# Designing an antibody Fv against a Methanobacterium DUF7508 domain-containing protein

The target, a DUF7508 domain-containing protein from Methanobacterium: MPAAKRWMDFNEENVKQLPNSYGVFQFANDKKEIVYIGEGKLKHNISMHFSDEDAAESIVYFRYRENDSKKSSKQRKNILLKEYREKNGKMPEFN

The starting Fv, with VH and VL each numbered sequentially: VH: EVQLVESGGGLVQPGGSLRLSCVASGFTLSDYIMNWVRQAPGKGLEWLSYIFPLGGIKYYADSVKGRFTISRDNAKNSMYLQMNSLRAEDTAVYYCVRRPSGIVLARTGIREVSWGQGTLVTVSS VL: DIVMTQSPLSLPVTPGEPASISCRSSQSIIKYGHDVLDWYLQKPGQSPQLLIYLASRRASGVPDRFSGSGSGTDFTLKISRVEAEDVGVYYCMQKMITYTFGQGTRLEIK

Co-folded model of the target and the binder:
Amino acid sequence: MPAAKRWMDFNEENVKQLPNSYGVFQFANDKKEIVYIGEGKLKHNISMHFSDEDAAESIVYFRYRENDSKKSSKQRKNILLKEYREKNGKMPEFN
Amino acid sequence: EVQLVESGGGLVQPGGSLRLSCVASGFTLSDYIMNWVRQAPGKGLEWLSYIFPLGGIKYYADSVKGRFTISRDNAKNSMYLQMNSLRAEDTAVYYCVRRPSGIVLARTGIREVSWGQGTLVTVSS
Amino acid sequence: DIVMTQSPLSLPVTPGEPASISCRSSQSIIKYGHDVLDWYLQKPGQSPQLLIYLASRRASGVPDRFSGSGSGTDFTLKISRVEAEDVGVYYCMQKMITYTFGQGTRLEIK
Repeated sequence: MPAAKRWMDFNEENVKQLPNSYGVFQFANDKKEIVYIGEGKLKHNISMHFSDEDAAESIVYFRYRENDSKKSSKQRKNILLKEYREKNGKMPEFN
Repeated sequence: EVQLVESGGGLVQPGGSLRLSCVASGFTLSDYIMNWVRQAPGKGLEWLSYIFPLGGIKYYADSVKGRFTISRDNAKNSMYLQMNSLRAEDTAVYYCVRRPSGIVLARTGIREVSWGQGTLVTVSS
Repeated sequence: DIVMTQSPLSLPVTPGEPASISCRSSQSIIKYGHDVLDWYLQKPGQSPQLLIYLASRRASGVPDRFSGSGSGTDFTLKISRVEAEDVGVYYCMQKMITYTFGQGTRLEIK
């Protein structure tokens, strides 16, 4: 299954409110094109990217879906990457 | 007014330890990427370590990994560098350096890098 | 760690003339689609100051005679007309995961 249906602004308010459960997440540019697909503890991993001084130069939106475990999150990420590669002929730009 | 004040430098024998401190004022240290950088006498700059705001994620240069530990105490608005197993080549001025995080850039749009005055560490028999 | 190699290491310049400093990385330094390269100037007796970030963007208050260019592994800092206040040591620095400075280029007036 893809990440959550609605894109959220990549900003401090939305990052602070993230659950720290396992899940998959996607980053997008200003055209809502996917540039990164990741997994892990959502608040931890998305906050790490948000804290990087250069991420916001390119990342404008994010979305996520919670999963029950690290294993299921990893499997979900691999499915999403495979689907992206099949549709676009390449990996997401920042993967 | 942004200020970074390093302390804890001095003379130490090879194999010894020192703990450097950086006390910040005029800003909330916990929102920034904090770094240690050193400069040996007459030599260039060498980055040593940084610590991220959230989660305390830390990275080290290969030259100090396993010997030096960066940490912060947000309640005291302070950052530290624990230096163990010191060697003569660790002799340098040590700088505390503040870099904007993505958090700070999102709030302010201001990309500024601030340096302390440095503290001298001399490792000599 | 990624090695940053600068050339020349010493750069004597006549005032009013241009200057060019090269910085090469041992591997590509692209992160989030940007070349994560800073340039710093350390004037005599002073702490370093940021000149250029993301390879080509001038920091606040930096004169437009300073420009940065390049991508991937090869980067250049140019000073269109060197002034006496530009004397000091110039460093490039990569910011992938760990950070690495180049060895420095000492710019002097001859």

Every structure and outcome here is a computed prediction, not a laboratory measurement.

1. What VL K95R does to predicted binding is strengthen it. The lysine lies against target E53 and forms a salt bridge with D54, whereas the arginine pairs with both, probably because its broad guanidinium group can span neighbouring carboxylates. Nearby, VL K31 and H34 gain contact with target D54, while VL H34 and L54 lose it with target E57. The substitution is carried forward.

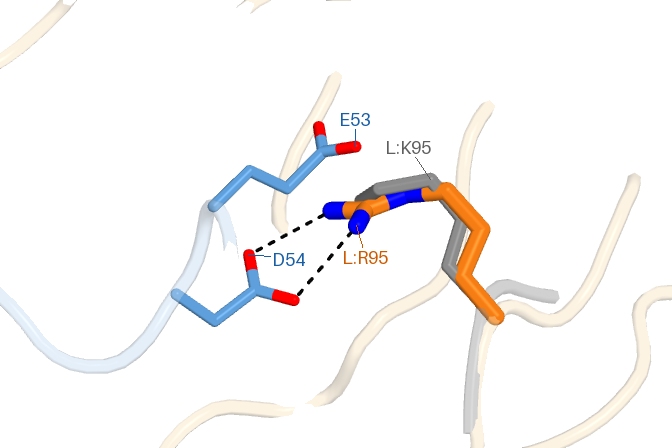
VL K95R beside target E53 and D54, with the old side chain in gray, the new one in orange and target residues in blue. The close-ups each come from a single predicted structure, whose polar contacts are dashed; the discussion ignores those that don't recur across predictions.

2. Carrying VL K31H, the binder is predicted to bind about as well as the best design so far. Salt bridges to target D52 and D54 give way to a hydrogen bond with D52. Gains elsewhere may compensate, including a backbone hydrogen bond between VH G102 and target D52. The lysine stays.

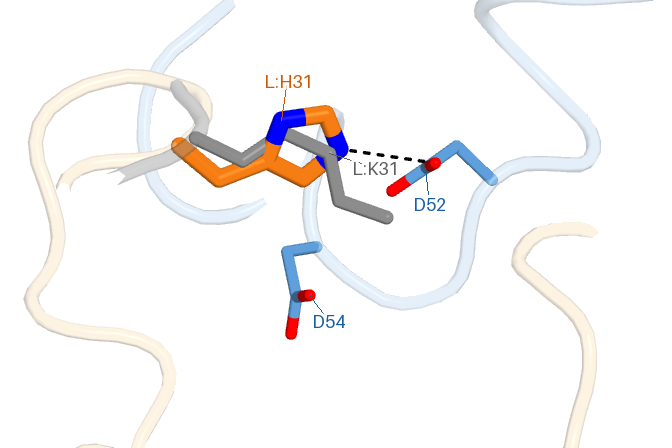
VL K31H with target D52 and D54.

3. According to the structural model, VH R111H increases binding. The arginine forms salt bridges with target E53, D54 and E57 and reaches the E53 backbone, while the histidine simply hydrogen-bonds to E53. These contacts do not explain the gain, but the histidine joins VL R95 in the best design so far.

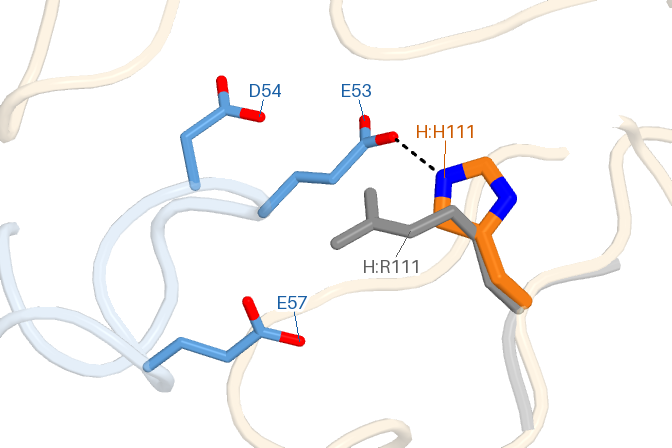
VH R111H with target E53, D54 and E57.

4. Following VH G55E, predicted binding is essentially unaltered. The glycine in CDR-H2 has no persistent contact with the target, and the glutamate reaches the helical residue H44. That added contact seems to be worth little, and the glycine is retained.

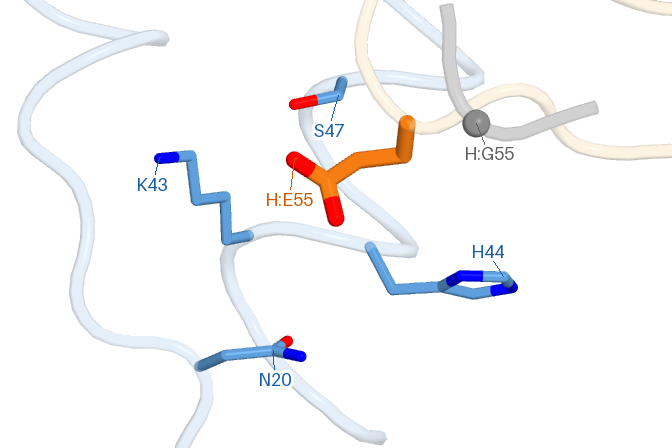
VH G55E with target N20, K43, H44 and S47.

5. VL R57M weakens predicted binding sharply. This CDR-L2 arginine forms a salt bridge with target E57, but the methionine finds no lasting partner, and contacts elsewhere with target H44 and D54 also go. Methionine is long but uncharged, which suggests that the positive charge is what matters. The arginine stays.

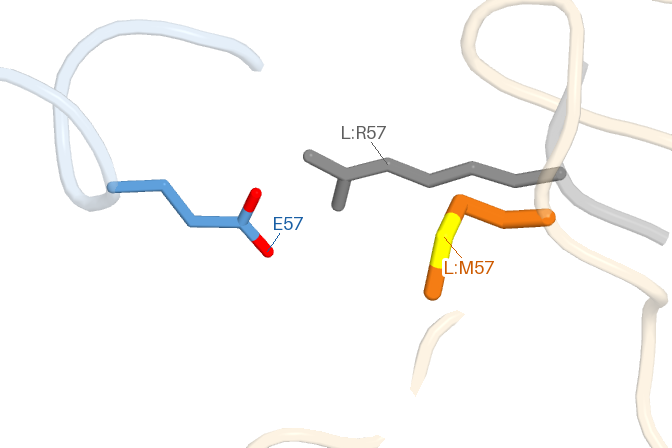
VL R57M with target E57.

6. With VH R99Y, the binder is expected to bind far worse than the best design so far. The arginine's salt bridge to target E53 becomes a glancing contact, and VH P100 and H111 lose their hold on E53 too. The arginine, which is kept, may both balance that glutamate's charge and position it for the rest of CDR-H3.

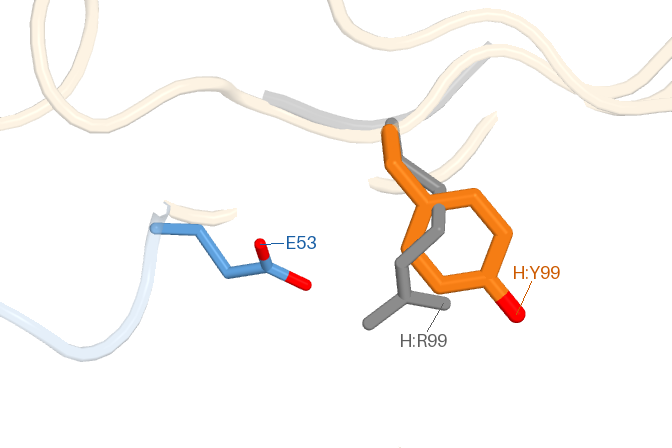
VH R99Y with target E53.

7. In the model, VL Y32D greatly decreases binding. The tyrosine nestles among target D52, D54, A55, I59 and F94, with a hydrogen bond to H49 and a backbone hydrogen bond to S58. The variant cannot be placed reliably, so its contacts are unknown. Losing the ring and adding negative charge beside target aspartates are both plausible costs, and the substitution is dropped.

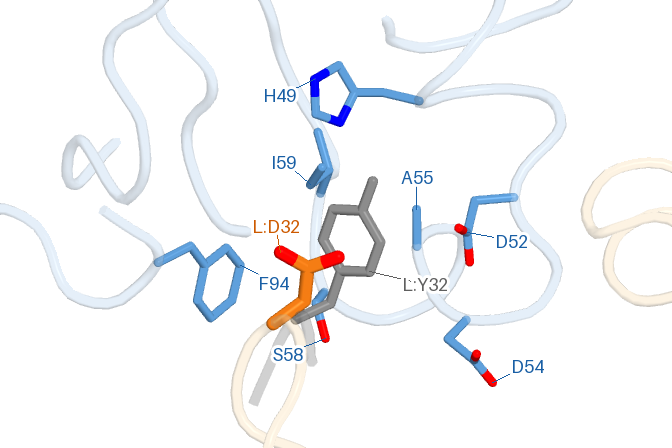
VL Y32D laid onto the earlier design's pose, with target H49, D52, D54, A55, S58, I59 and F94.

8. After VH H111Y, computed binding is much the same. Tyrosine hydrogen-bonds to target E53 as histidine does, with some reshuffling of the packing around it. Either polar ring appears able to do this job, and the histidine remains.

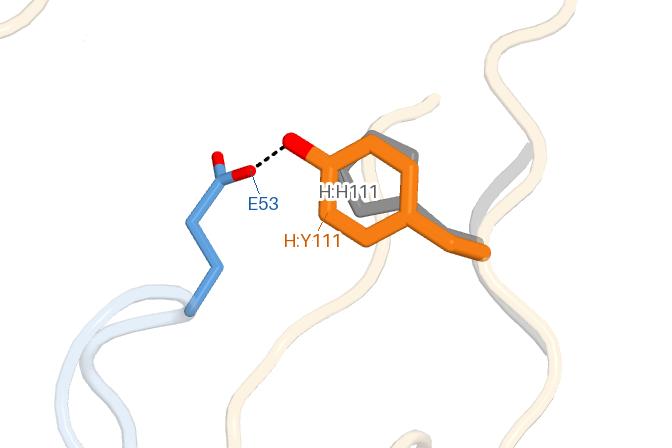
VH H111Y with target E53.

9. The predicted effect of VH A106K is to strengthen binding. The alanine only grazes target F50, whereas the lysine lies along F10, F50 and A56 and hydrogen-bonds to the backbone of F10, A56 and I59. It seems to use both halves of its chemistry, with methylenes against nonpolar surface and an ammonium tip among carbonyl oxygens. The lysine is carried forward.

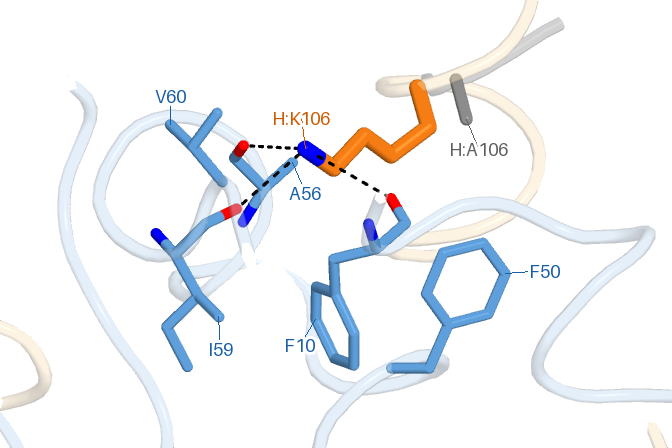
VH A106K with target F10, F50, A56, I59 and V60.

10. Carrying VL Y32F, the binder is predicted to bind far worse than the best design so far. Phenylalanine preserves most of the ring's packing and the backbone bond to target S58, but loses the hydrogen bond to H49 and the contact with D52. Since this round removes only the hydroxyl, the ring alone appears insufficient. The tyrosine stays.

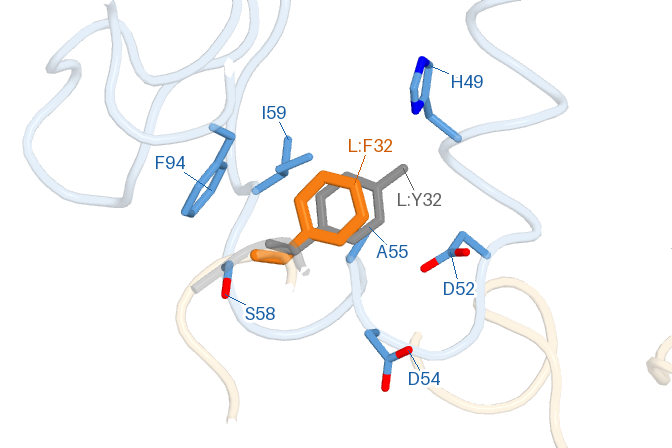
VL Y32F with target H49, D52, D54, A55, S58, I59 and F94.

11. According to the model, VH F52Y leaves binding largely unaffected. Both rings rest on target M48, S51 and D52, and tyrosine adds a hydrogen bond to D52. That bond may only repay the cost of taking the hydroxyl out of water. The phenylalanine is retained.

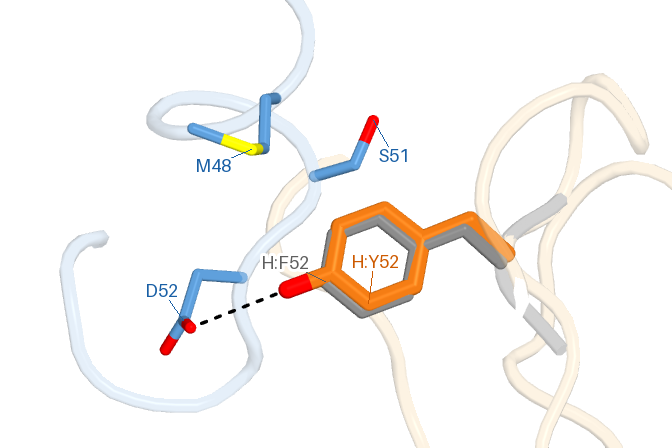
VH F52Y with target M48, S51 and D52.

12. Following VL Y99Q, predicted binding hardly changes. This CDR-L3 tyrosine merely brushes target E53, and glutamine makes no consistent contact, so there is apparently little to lose. The substitution is not adopted.

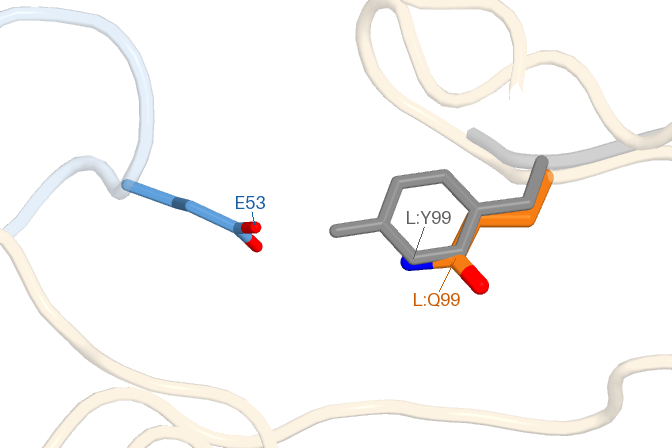
VL Y99Q with target E53.

13. What VH G102D does to modelled binding is weaken it severely. The glycine's backbone hydrogen-bonds directly to the backbone of target S51 and D52, while the variant has no dependable pose. Such a close approach probably leaves little room for a side chain, especially an acidic one beside an acidic loop. The glycine is kept.

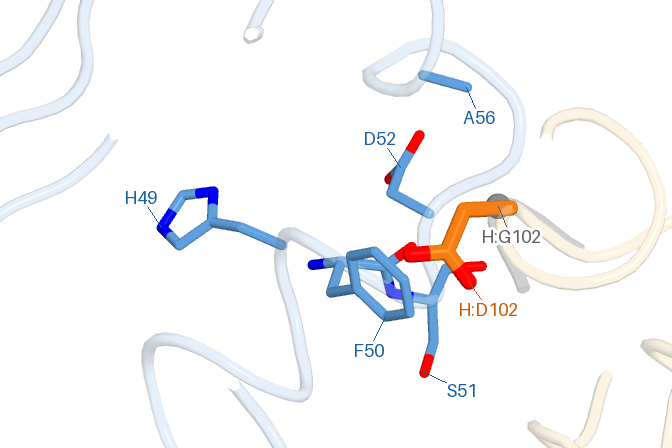
VH G102D laid onto the earlier design's pose, with target H49, F50, S51, D52 and A56.

14. With VH L105Y, the binder is expected to bind worse than the best design so far. Leucine sits against target E53, whereas tyrosine lies on A56 and E57 and hydrogen-bonds to the latter. The new contacts apparently do not make up for leaving E53, so the leucine stays.

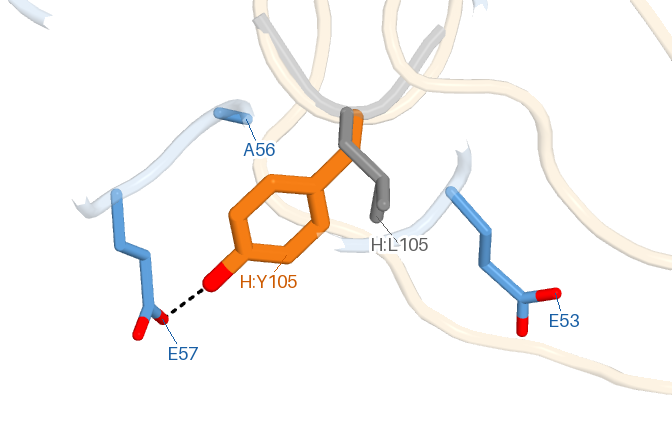
VH L105Y with target E53, A56 and E57.

15. The model has VH P100N decreasing binding by a wide margin. Proline presses against target E53, which asparagine scarcely reaches. VH G102 also loses its backbone bond to target D52 and VH F52 leaves target M48, although VH H111 picks up target E57. The proline's rigidity may help hold CDR-H3 in shape, and it is retained.

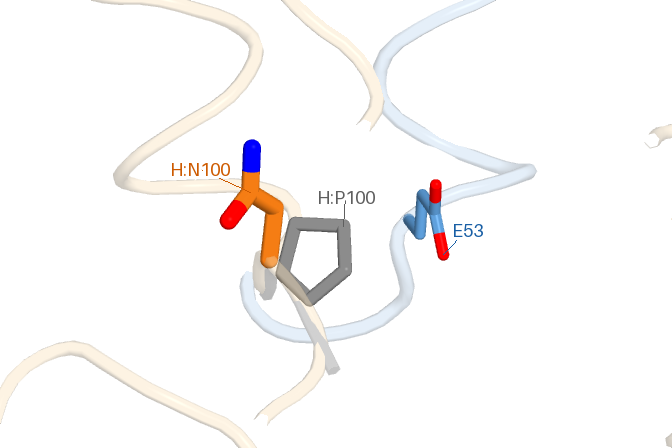
VH P100N with target E53.

16. After VH L105R, predicted binding is greatly reduced. Arginine gains a salt bridge with target E57 but, like tyrosine in round 14, gives up the leucine's packing on E53. Both results suggest that a compact aliphatic fit matters more here than a polar link to E57. The leucine again stays.

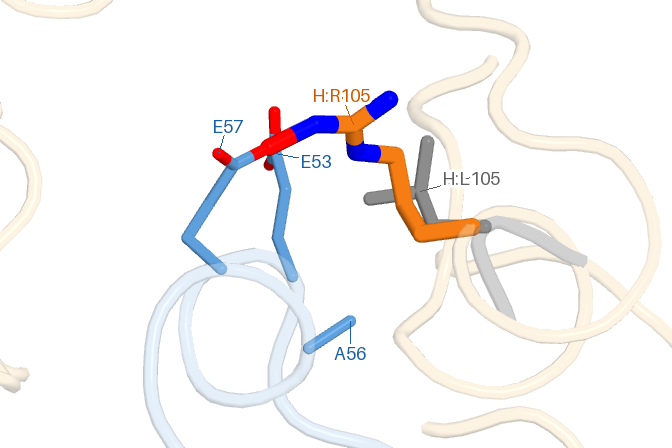
VH L105R with target E53, A56 and E57.

17. VH I57W leaves predicted binding about where it is. Tryptophan covers target H44 and M48 just as isoleucine does, and its extra bulk finds no new partner on this helical surface. The isoleucine is kept.

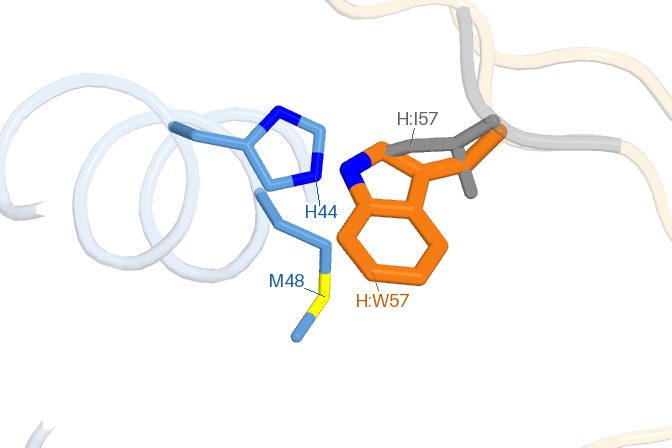
VH I57W with target H44 and M48.

18. Carrying VH I57L, the binder is predicted to bind much like the best design so far. Leucine keeps the contact with target M48 and lets go of H44, which fits the suggestion from round 4 that touching H44 adds little. The substitution is not carried forward.

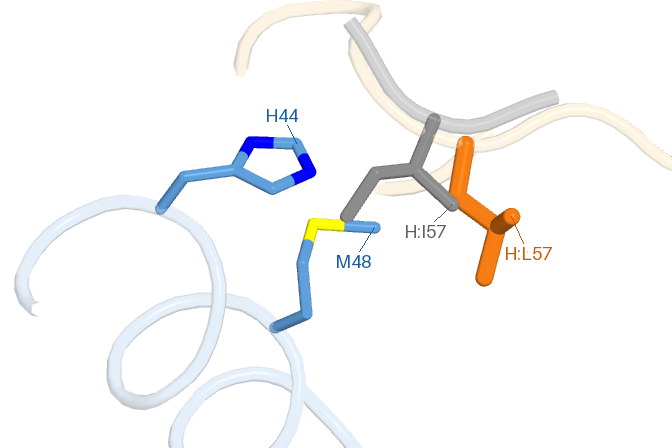
VH I57L with target H44 and M48.

The best design overall comes from round 9 and combines VL K95R, VH R111H and VH A106K. It is predicted to bind far better than the starting Fv, and its interface is modelled with confidence.

Its sequence: VH: EVQLVESGGGLVQPGGSLRLSCVASGFTLSDYIMNWVRQAPGKGLEWLSYIFPLGGIKYYADSVKGRFTISRDNAKNSMYLQMNSLRAEDTAVYYCVRRPSGIVLKRTGIHEVSWGQGTLVTVSS VL: DIVMTQSPLSLPVTPGEPASISCRSSQSIIKYGHDVLDWYLQKPGQSPQLLIYLASRRASGVPDRFSGSGSGTDFTLKISRVEAEDVGVYYCMQRMITYTFGQGTRLEIK

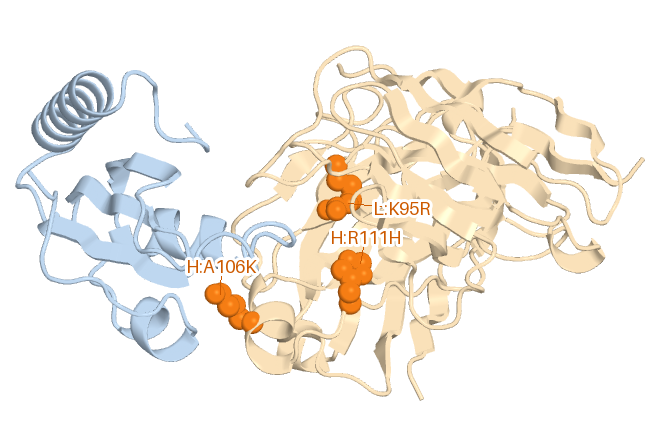
The final complex, with the target in pale blue, the binder in pale orange and the side chains from VL K95R, VH R111H and VH A106K as orange spheres.

Against this target, the predictions favor a binder that surrounds the acidic loop from D52 to E57 with well-placed positive charges. Arginine suits VH 99 opposite target E53, VL 57 opposite E57, and VL 95 between E53 and D54. Charge alone is an unreliable guide, however: histidine does better than arginine at VH 111, where tyrosine serves about equally, and histidine can stand in for lysine at VL 31.

The predictions also favor tyrosine at VL 32, with its hydroxyl available to target H49, and lysine at VH 106, reaching past target F50 to the backbone of F10, A56 and I59. Elsewhere in CDR-H3 they prefer glycine at VH 102 for backbone pairing, with proline at VH 100 and leucine at VH 105 against target E53. VH 52 accepts either aromatic residue tried and VH 57 several hydrophobic ones, while the substitutions at VH 55 and VL 99 make little difference.

The changes to avoid, on this computed evidence, are removing the arginines at VH 99 and VL 57, stripping the hydroxyl from VL Y32, putting aspartate at VL 32 or VH 102, and trading close packing on target E53 for polar contacts with E57.